Client: My target is an EB domain-containing protein from Bursaphelenchus, possibly just one domain of it: MQKLLLLYSAFLCRVWSVWYINQPVQTIIKENCLYECDTTIDCPNGLSCFQASQNSKGCCLNILKPNQTGCFLDEQCTRACSTSYCKKNDDTIGRCACRPGFNFLFGKCWKDCPYFASRKVQMDAVDEDETQCLLNSNDLDFELIGSNRWRRSLEYC

My starting minibinder is: NEKLKSAKKFIMKILQESAQSGEGSPALLKQIIADPSVLPENKEAARLLLDMFEAIEKNDHAAHDRAEDNIQDFLKELAKQ

Computed backbone of the complex, before any changes:
């Protein structure tokens, strides 16, 4: 009986996770879609066409930048920045956040912080995956920027 | 050098505020550039920072590199005064 209950609980968790992820996304699209579309040309100015699956009717939604709220789909985030995603903390509507390992700065997701800034985990975040770049000091060493400047690849979006 | 100190302080303030807000500051910088009461060195710093934030917004990494070099050149020129 105890072994059967453990197997039943593990099965329910797996099934519920798959159904929850797939069903809420399509339901949110249907319930929040003011304009259906086949392509972005069908959408009002400022909106783009997003399809939940390859063969479904699309919905006109916003493209959202890092740290902007109001996403239902990861694609609303990734069209602006491929290293972002729609972070939903137990909500149906999320915020575009930088993927773990990328750092938020100047409205973008940076692979590495600029030399004048350092990565810091946000202490008040719901989870500690989100990081930002904080400036290292009140005075910048601008003498190092040009001639002796150590330059990483500027990878951000 | 008072101009250099003013320009460095202005640049640091804009970078800190932009980092905390999570956005670049193009609208604020345009407003500062248009304000006749702003010191000339801070207006020039604002123009250079606007170029940098516009490059970042567009993901234009070459323009971003040039904007950083231009900021350094501006500060080096001030230091000669």
């Amino acid at each position: 009986m105890q072994k059967l209950l453990l197997l039943y609980s593990a099965f329910l968790c797996r099934v519920w996770s798959v159904w929850y992820i797939n069903q809420p996304v399509q339901t949110i699209i249907k319930e929040n879609c003011l304009y259906e579309c086949d392509t972005t040309i069908d959408c009002p100015n400022g909106l783009s066409c997003f399809q939940a699956s390859q063969n479904s009717k699309g919905c006109c939604l916003n493209i959202l930048k890092p740290n902007q709220t109001g996403c239902f789909l990861d694609e609303q985030c990734t069209r602006a920045c491929s290293t972002s995603y729609c972070k939903k903390n137990d909500d149906t509507i999320g915020r575009c956040a930088c993927r773990p390992g990328f750092n938020f700065l100047f409205g973008k997701c940076w692979k590495d912080c600029p030399y004048f800034a350092s990565r810091k985990v946000q202490m008040d975040a719901v989870d500690e995956d989100e990081t930002q770049c904080l400036l290292n000091s009140n005075d910048l060493d601008f003498e190092l920027i040009g001639s002796n400047r150590w330059r990483r690849s500027l990878e951000y979006c | 050098n008072e101009k250099l100190k003013s320009a460095k302080k202005f640049i640091m303030k804009i970078l800190q505020e932009s980092a905390q807000s999570g956005e670049g500051s193009p609208a604020l910088l345009k407003q500062i550039i248009a304000d006749p009461s702003v010191l000339p060195e801070n207006k020039e710093a604002a123009r250079l920072l606007l170029d940098m934030f516009e490059a970042i917004e567009k993901n234009d990494h070459a323009a971003h590199d040039r904007a950083e070099d231009n900021i350094q050149d501006f500060l080096k020129e001030l230091a000669k005064q």

What is the site like?

Consultant: The binder's first, third and fourth helices meet a surface that mixes the target's hydrophobic F106, L135, L140, F142 and Y156 with charged K65, K108 and R151. Every structure and effect here is predicted, and none is measured. Each variant is compared with the parent, the best design so far.

Client: Real talk, is A to L at position 19 with I to T at 56 bad news for binding?

Consultant: Yes, predicted binding suffers badly. L19 fills out against target L105, F106, L134 and L135, but T56 loses isoleucine's hold on target F106 and K108. Crowding at 19 or a smaller, polar residue at 56 could be responsible.

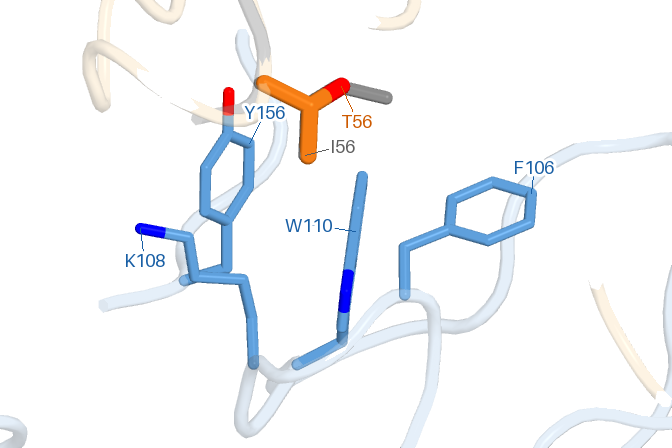
I to T at 56 near target F106, K108, W110 and Y156, with the old side chain gray, the new orange and the target blue. Only one of the repeated predictions is pictured each time, with dashes for its possible hydrogen bonds; the text goes by what most predictions agree on, which may be fewer bonds.

Client: Does I to F at position 56 with H to E at 61 lose or gain affinity?

Consultant: It loses a great deal of predicted affinity, with no reliable pose. The parent's I56 nestles against target F106, K108 and Y156, and its H61 against L154 and Y156. Either mutation might disrupt that fit.

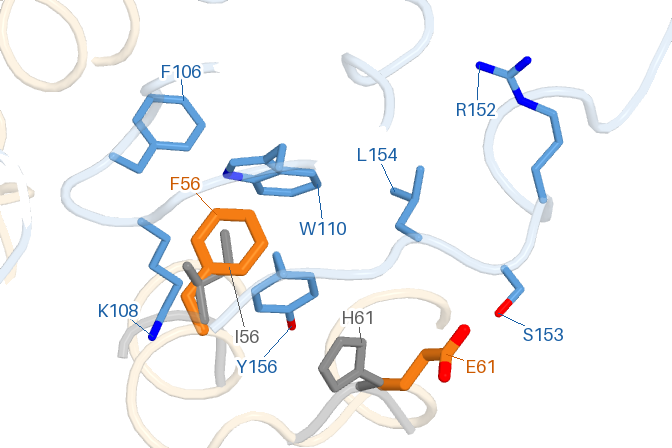
I to F at 56 and H to E at 61, with target F106, K108, L154 and Y156.

Client: Would ordering Q to A at position 72 give me a better binder?

Consultant: No, a predicted equivalent. Both side chains only graze target I145 and G146, so there is seemingly little to lose.

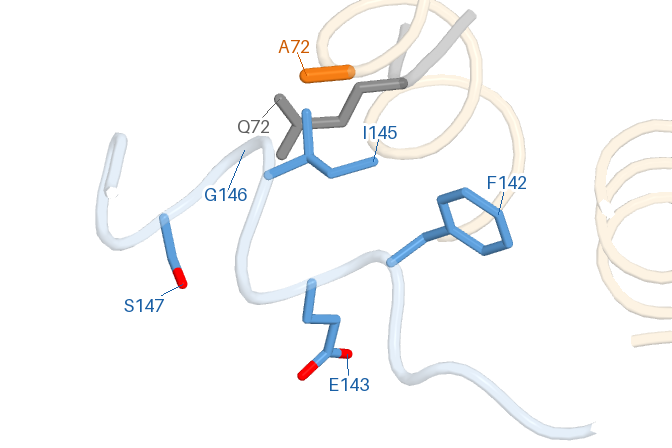
Q to A at 72, with target F142, I145 and G146.

Client: Is F to D at position 53 bad news?

Consultant: Yes, modelled binding falls sharply. F53 rests on target F106, while aspartate makes no lasting contact. A short, charged side chain probably cannot cover that ring.

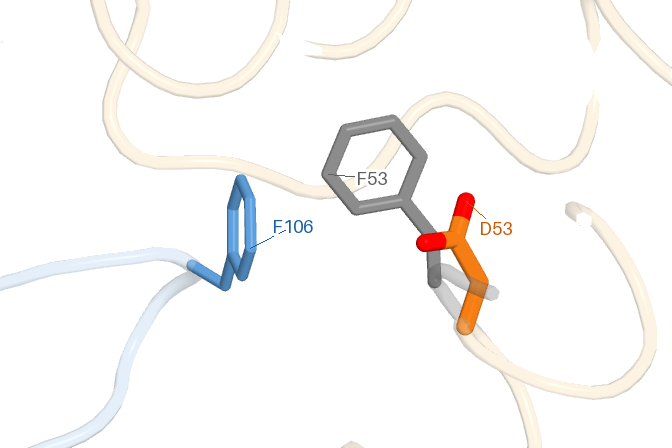
F to D at 53, with target F106.

Client: Does M to W at position 12 with N to M at 59 lose or gain?

Consultant: Neither, by prediction. W12 keeps target L140 and reaches F116 and L135, while M59 keeps target C157 but gives up the hydrogen bond to K108. These may offset each other.

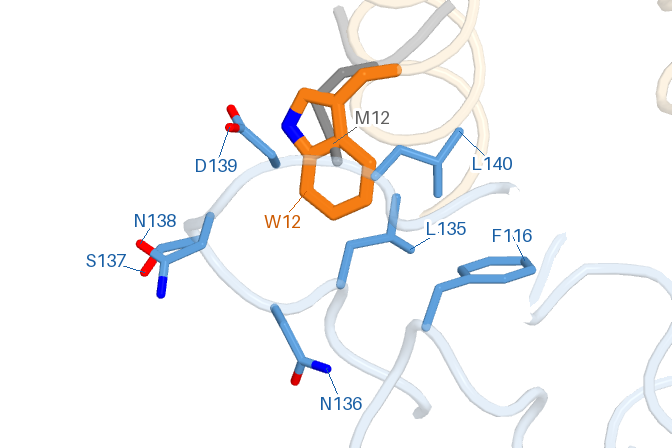
M to W at 12, with target F116, L135 and L140.

Client: Would G to S at position 24 with A to S at 55 be a better order?

Consultant: No, expect an equivalent binder. Both sit at the fringe: position 24 loses a faint touch on target F106, and 55 still just brushes target Y156.

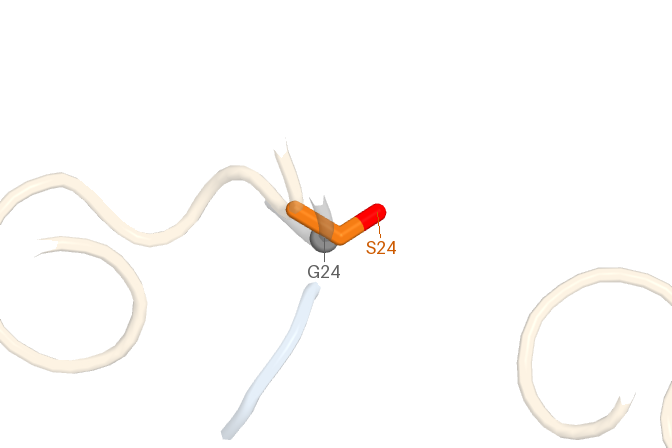
G to S at 24, with no target residue near enough to draw.

Client: Is M to T at position 12 with N to W at 59 bad news?

Consultant: Yes, predicted binding suffers. T12 loses target D139, and W59 lies against target K65, K108 and C157 without asparagine's hydrogen bond. That bond also disappears in the neutral M59 variant, so its loss alone is an unlikely explanation.

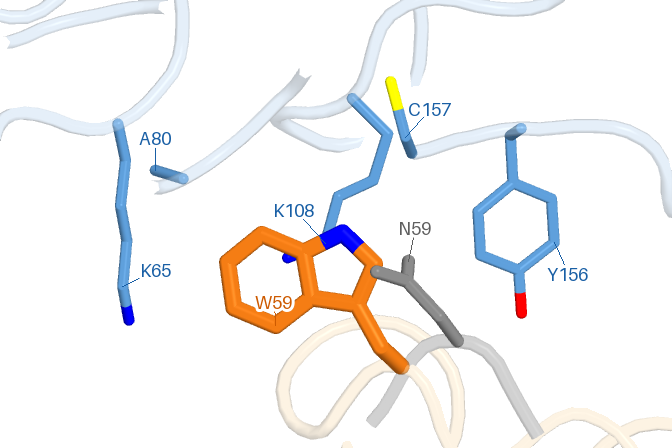
N to W at 59, with target K65, K108 and C157.

Client: Does Q to L at position 72 lose or gain affinity?

Consultant: Neither, as modelled. Leucine settles on target I145, but the binder's first helix loses contacts with target N138 and D139.

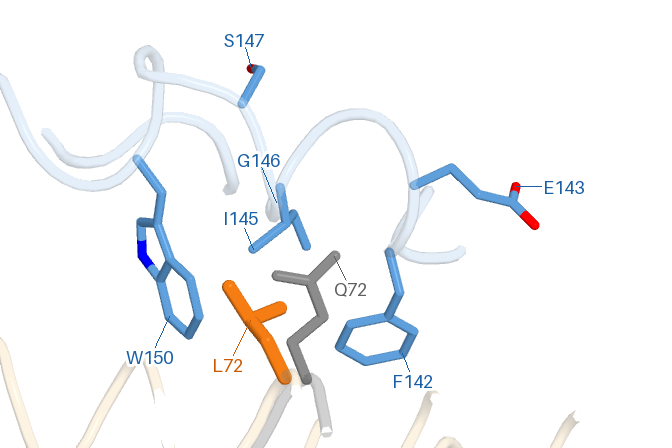
Q to L at 72, with target F142, I145 and G146.

Client: Would Q to G at position 20 with H to T at 64 give me a better binder?

Consultant: Yes, a better predicted binder, and it becomes the parent. Position 20 has no steady target contact either way. T64 lets go of target L154 but keeps the packing and hydrogen bond with Y156, while binder L15 and M52 gain target F116. The smaller residue may let the helices reseat, though G20 could contribute too.

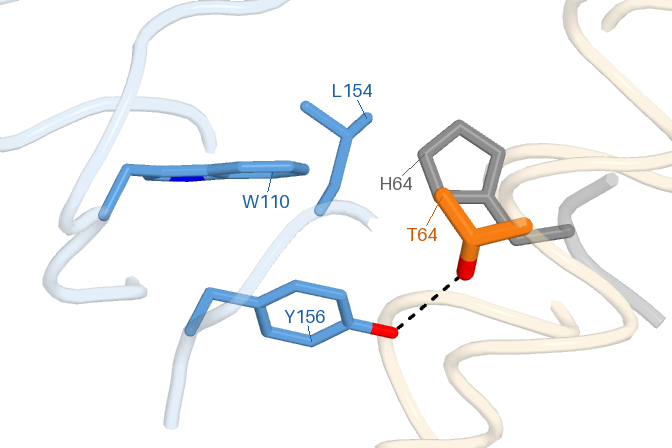
H to T at 64, with target W110, L154 and Y156.

Client: Is I to P at position 11 with A to S at 19 bad news?

Consultant: Yes, predicted binding drops steeply and the pose shifts. P11 loses target L140, and S19 only skims target F106. Proline lacks the backbone hydrogen a helix needs, making it a plausible but unproven cause.

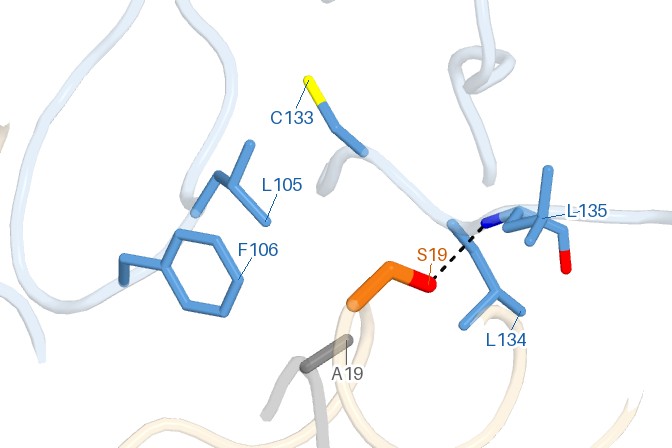
A to S at 19, with target L105, F106 and L135.

Client: On this parent, does Q to A at position 72 lose or gain?

Consultant: Neither, the prediction says. Q72 now leans on target Y115, and alanine trades that for I145, apparently an even exchange.

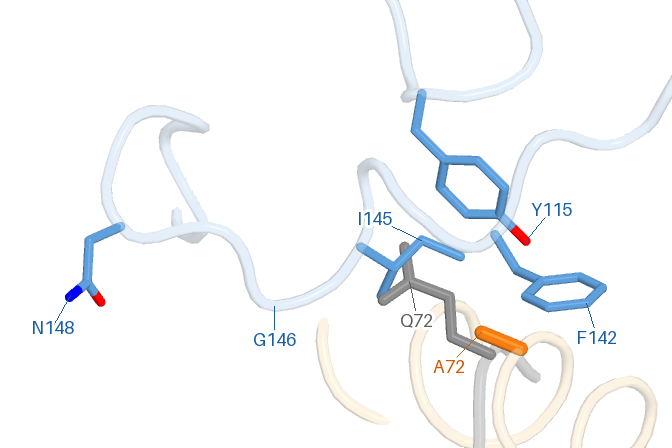
Q to A at 72, with target Y115 and I145.

Client: Would E to T at position 68 give me a better binder?

Consultant: No, a computed equivalent. E68 packs against target P114 and Y115, hydrogen-bonds to the Y115 backbone and forms a salt bridge with R151. Threonine gives all that up, suggesting those contacts barely repay the cost of taking a charge out of water.

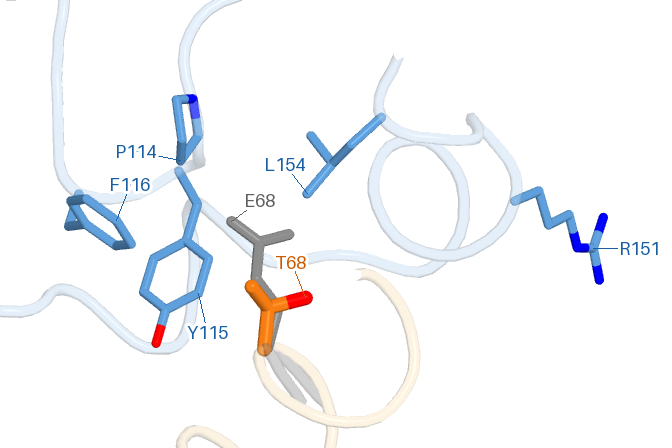
E to T at 68, with target P114, Y115 and R151.

Client: Is I to Y at position 11 with D to V at 60 bad news?

Consultant: Yes, predicted binding collapses, leaving no dependable pose. In the parent, I11 contacts target L140 and D60 hardly reaches target Y156. Tyrosine may be too bulky, or valine may upset the binder's loop.

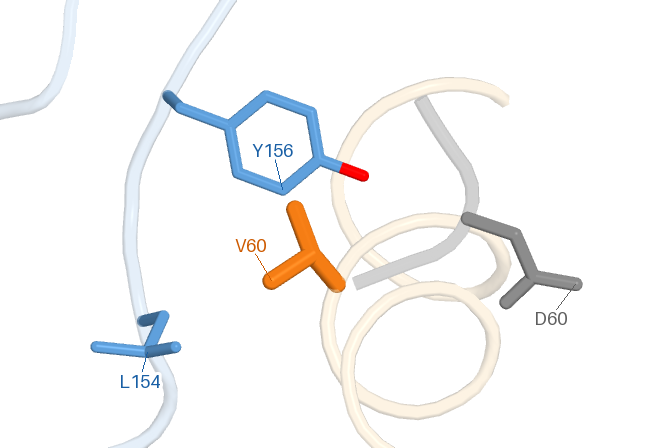
D to V at 60, overlaid on the parent's pose, with target L154 and Y156.

Client: Does K to A at position 8 with N to I at 59 lose or gain?

Consultant: It loses heavily in the prediction, with no trustworthy pose. The parent's K8 lies on target L140, and its N59 hydrogen-bonds to target K108. Alanine has less reach and isoleucine's side chain cannot hydrogen-bond, but their effects cannot be separated.

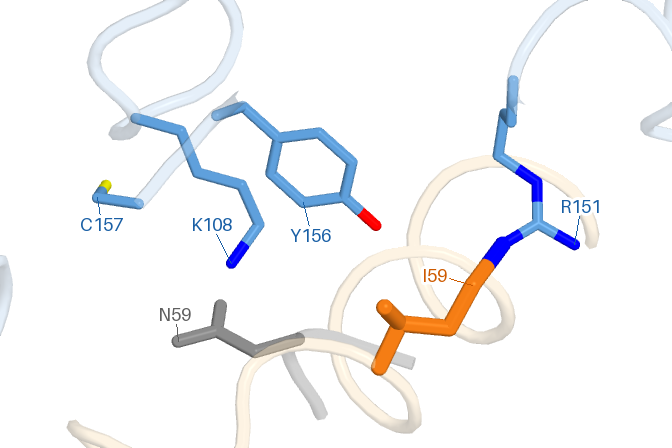
N to I at 59, with target K108, Y156 and C157.

Client: Would K to W at position 8 with F to K at 53 be a better order?

Consultant: No, a worse predicted binder. W8 adds contacts along target N138 to D141 and with I145, but K53 nearly leaves target F106. As with aspartate, losing the ring at 53 is the likely cost.

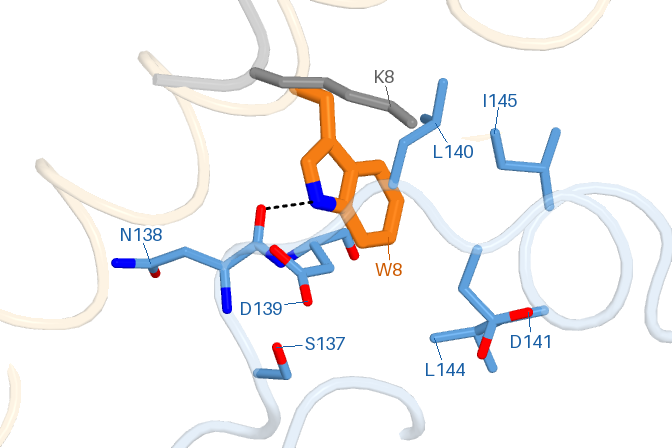
K to W at 8, with target N138, D139, L140 and I145.

Client: Is T to D at position 64 bad news?

Consultant: Yes, modelled binding weakens. Aspartate loses target Y156, the pose shifts, and binder L15 and M52 leave target F116. Histidine and threonine both pack on and hydrogen-bond to that tyrosine, whereas a negative charge presumably prefers water.

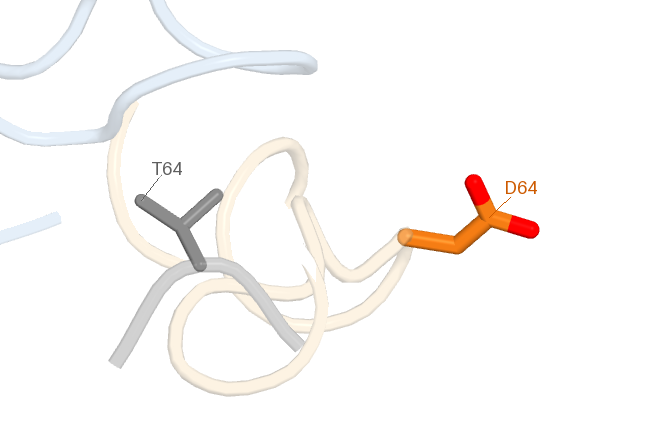
T to D at 64, with the parent overlaid on the new pose and no target residue near enough to draw.

Client: Does I to K at position 56 with E to R at 68 lose or gain?

Consultant: It loses much predicted affinity, and no convincing pose emerges. Lysine puts a charge where I56 fits among target F106, K108, W110 and Y156, and arginine could repel target R151. Either might suffice.

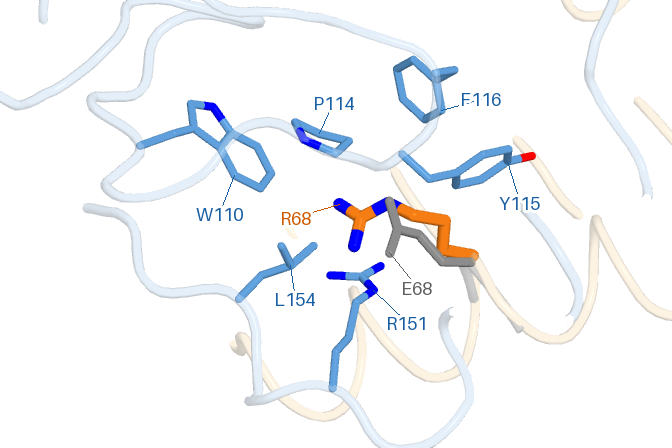
E to R at 68, overlaid on the parent's pose, with target W110, Y115 and R151.

Client: Would E to M at position 68 give me a better binder?

Consultant: Yes, a better predicted binder, and the new parent. Methionine gives up the salt bridge to target R151 but packs against W110, P114, F116 and L154, with a backbone hydrogen bond to Y115. A long, flexible, nonpolar side chain seems to fill a hollow that threonine is too short for and glutamate too polar.

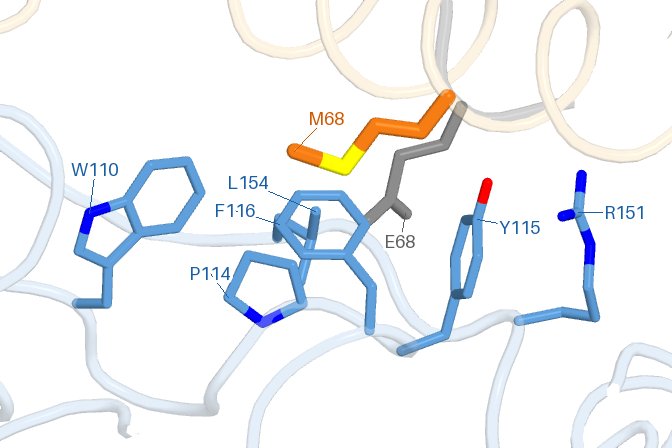
E to M at 68, with target W110, P114, F116 and L154.

Client: Which design is best overall?

Consultant: That one, carrying Q to G at 20, H to T at 64 and E to M at 68. It is predicted to bind far better than the start, with a confidently modelled interface: NEKLKSAKKFIMKILQESAGSGEGSPALLKQIIADPSVLPENKEAARLLLDMFEAIEKNDHAATDRAMDNIQDFLKELAKQ

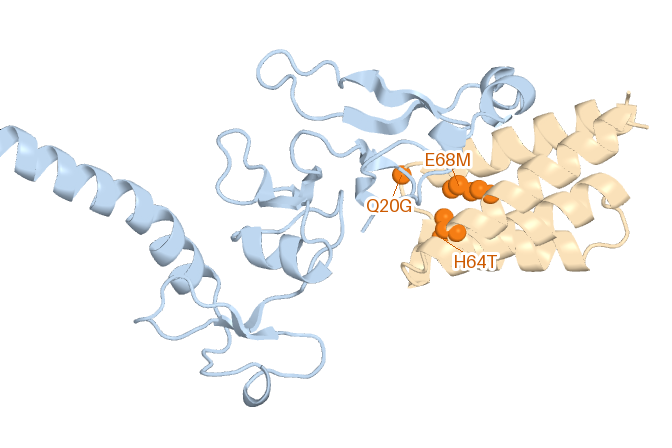
The final complex, with the target pale blue, the binder pale orange and the mutated side chains as orange spheres.

Client: So what does this target want?

Consultant: The predictions favor hydrophobic cover for target F106, W110, F116 and Y156, supplied by binder L15, M52, F53, I56 and M68. They favor a side chain at binder position 64 that packs and hydrogen-bonds with target Y156, as threonine does. Binder K8, I11 and M12 cover target L140, and N59 hydrogen-bonds to target K108, while position 72 tolerates alanine or leucine.

They disfavor charge at binder position 53 and aspartate at 64. Every variant altering 11, 19 or 56 also fares far worse, though always alongside a second mutation, so I11, A19 and I56 are the cautious choices.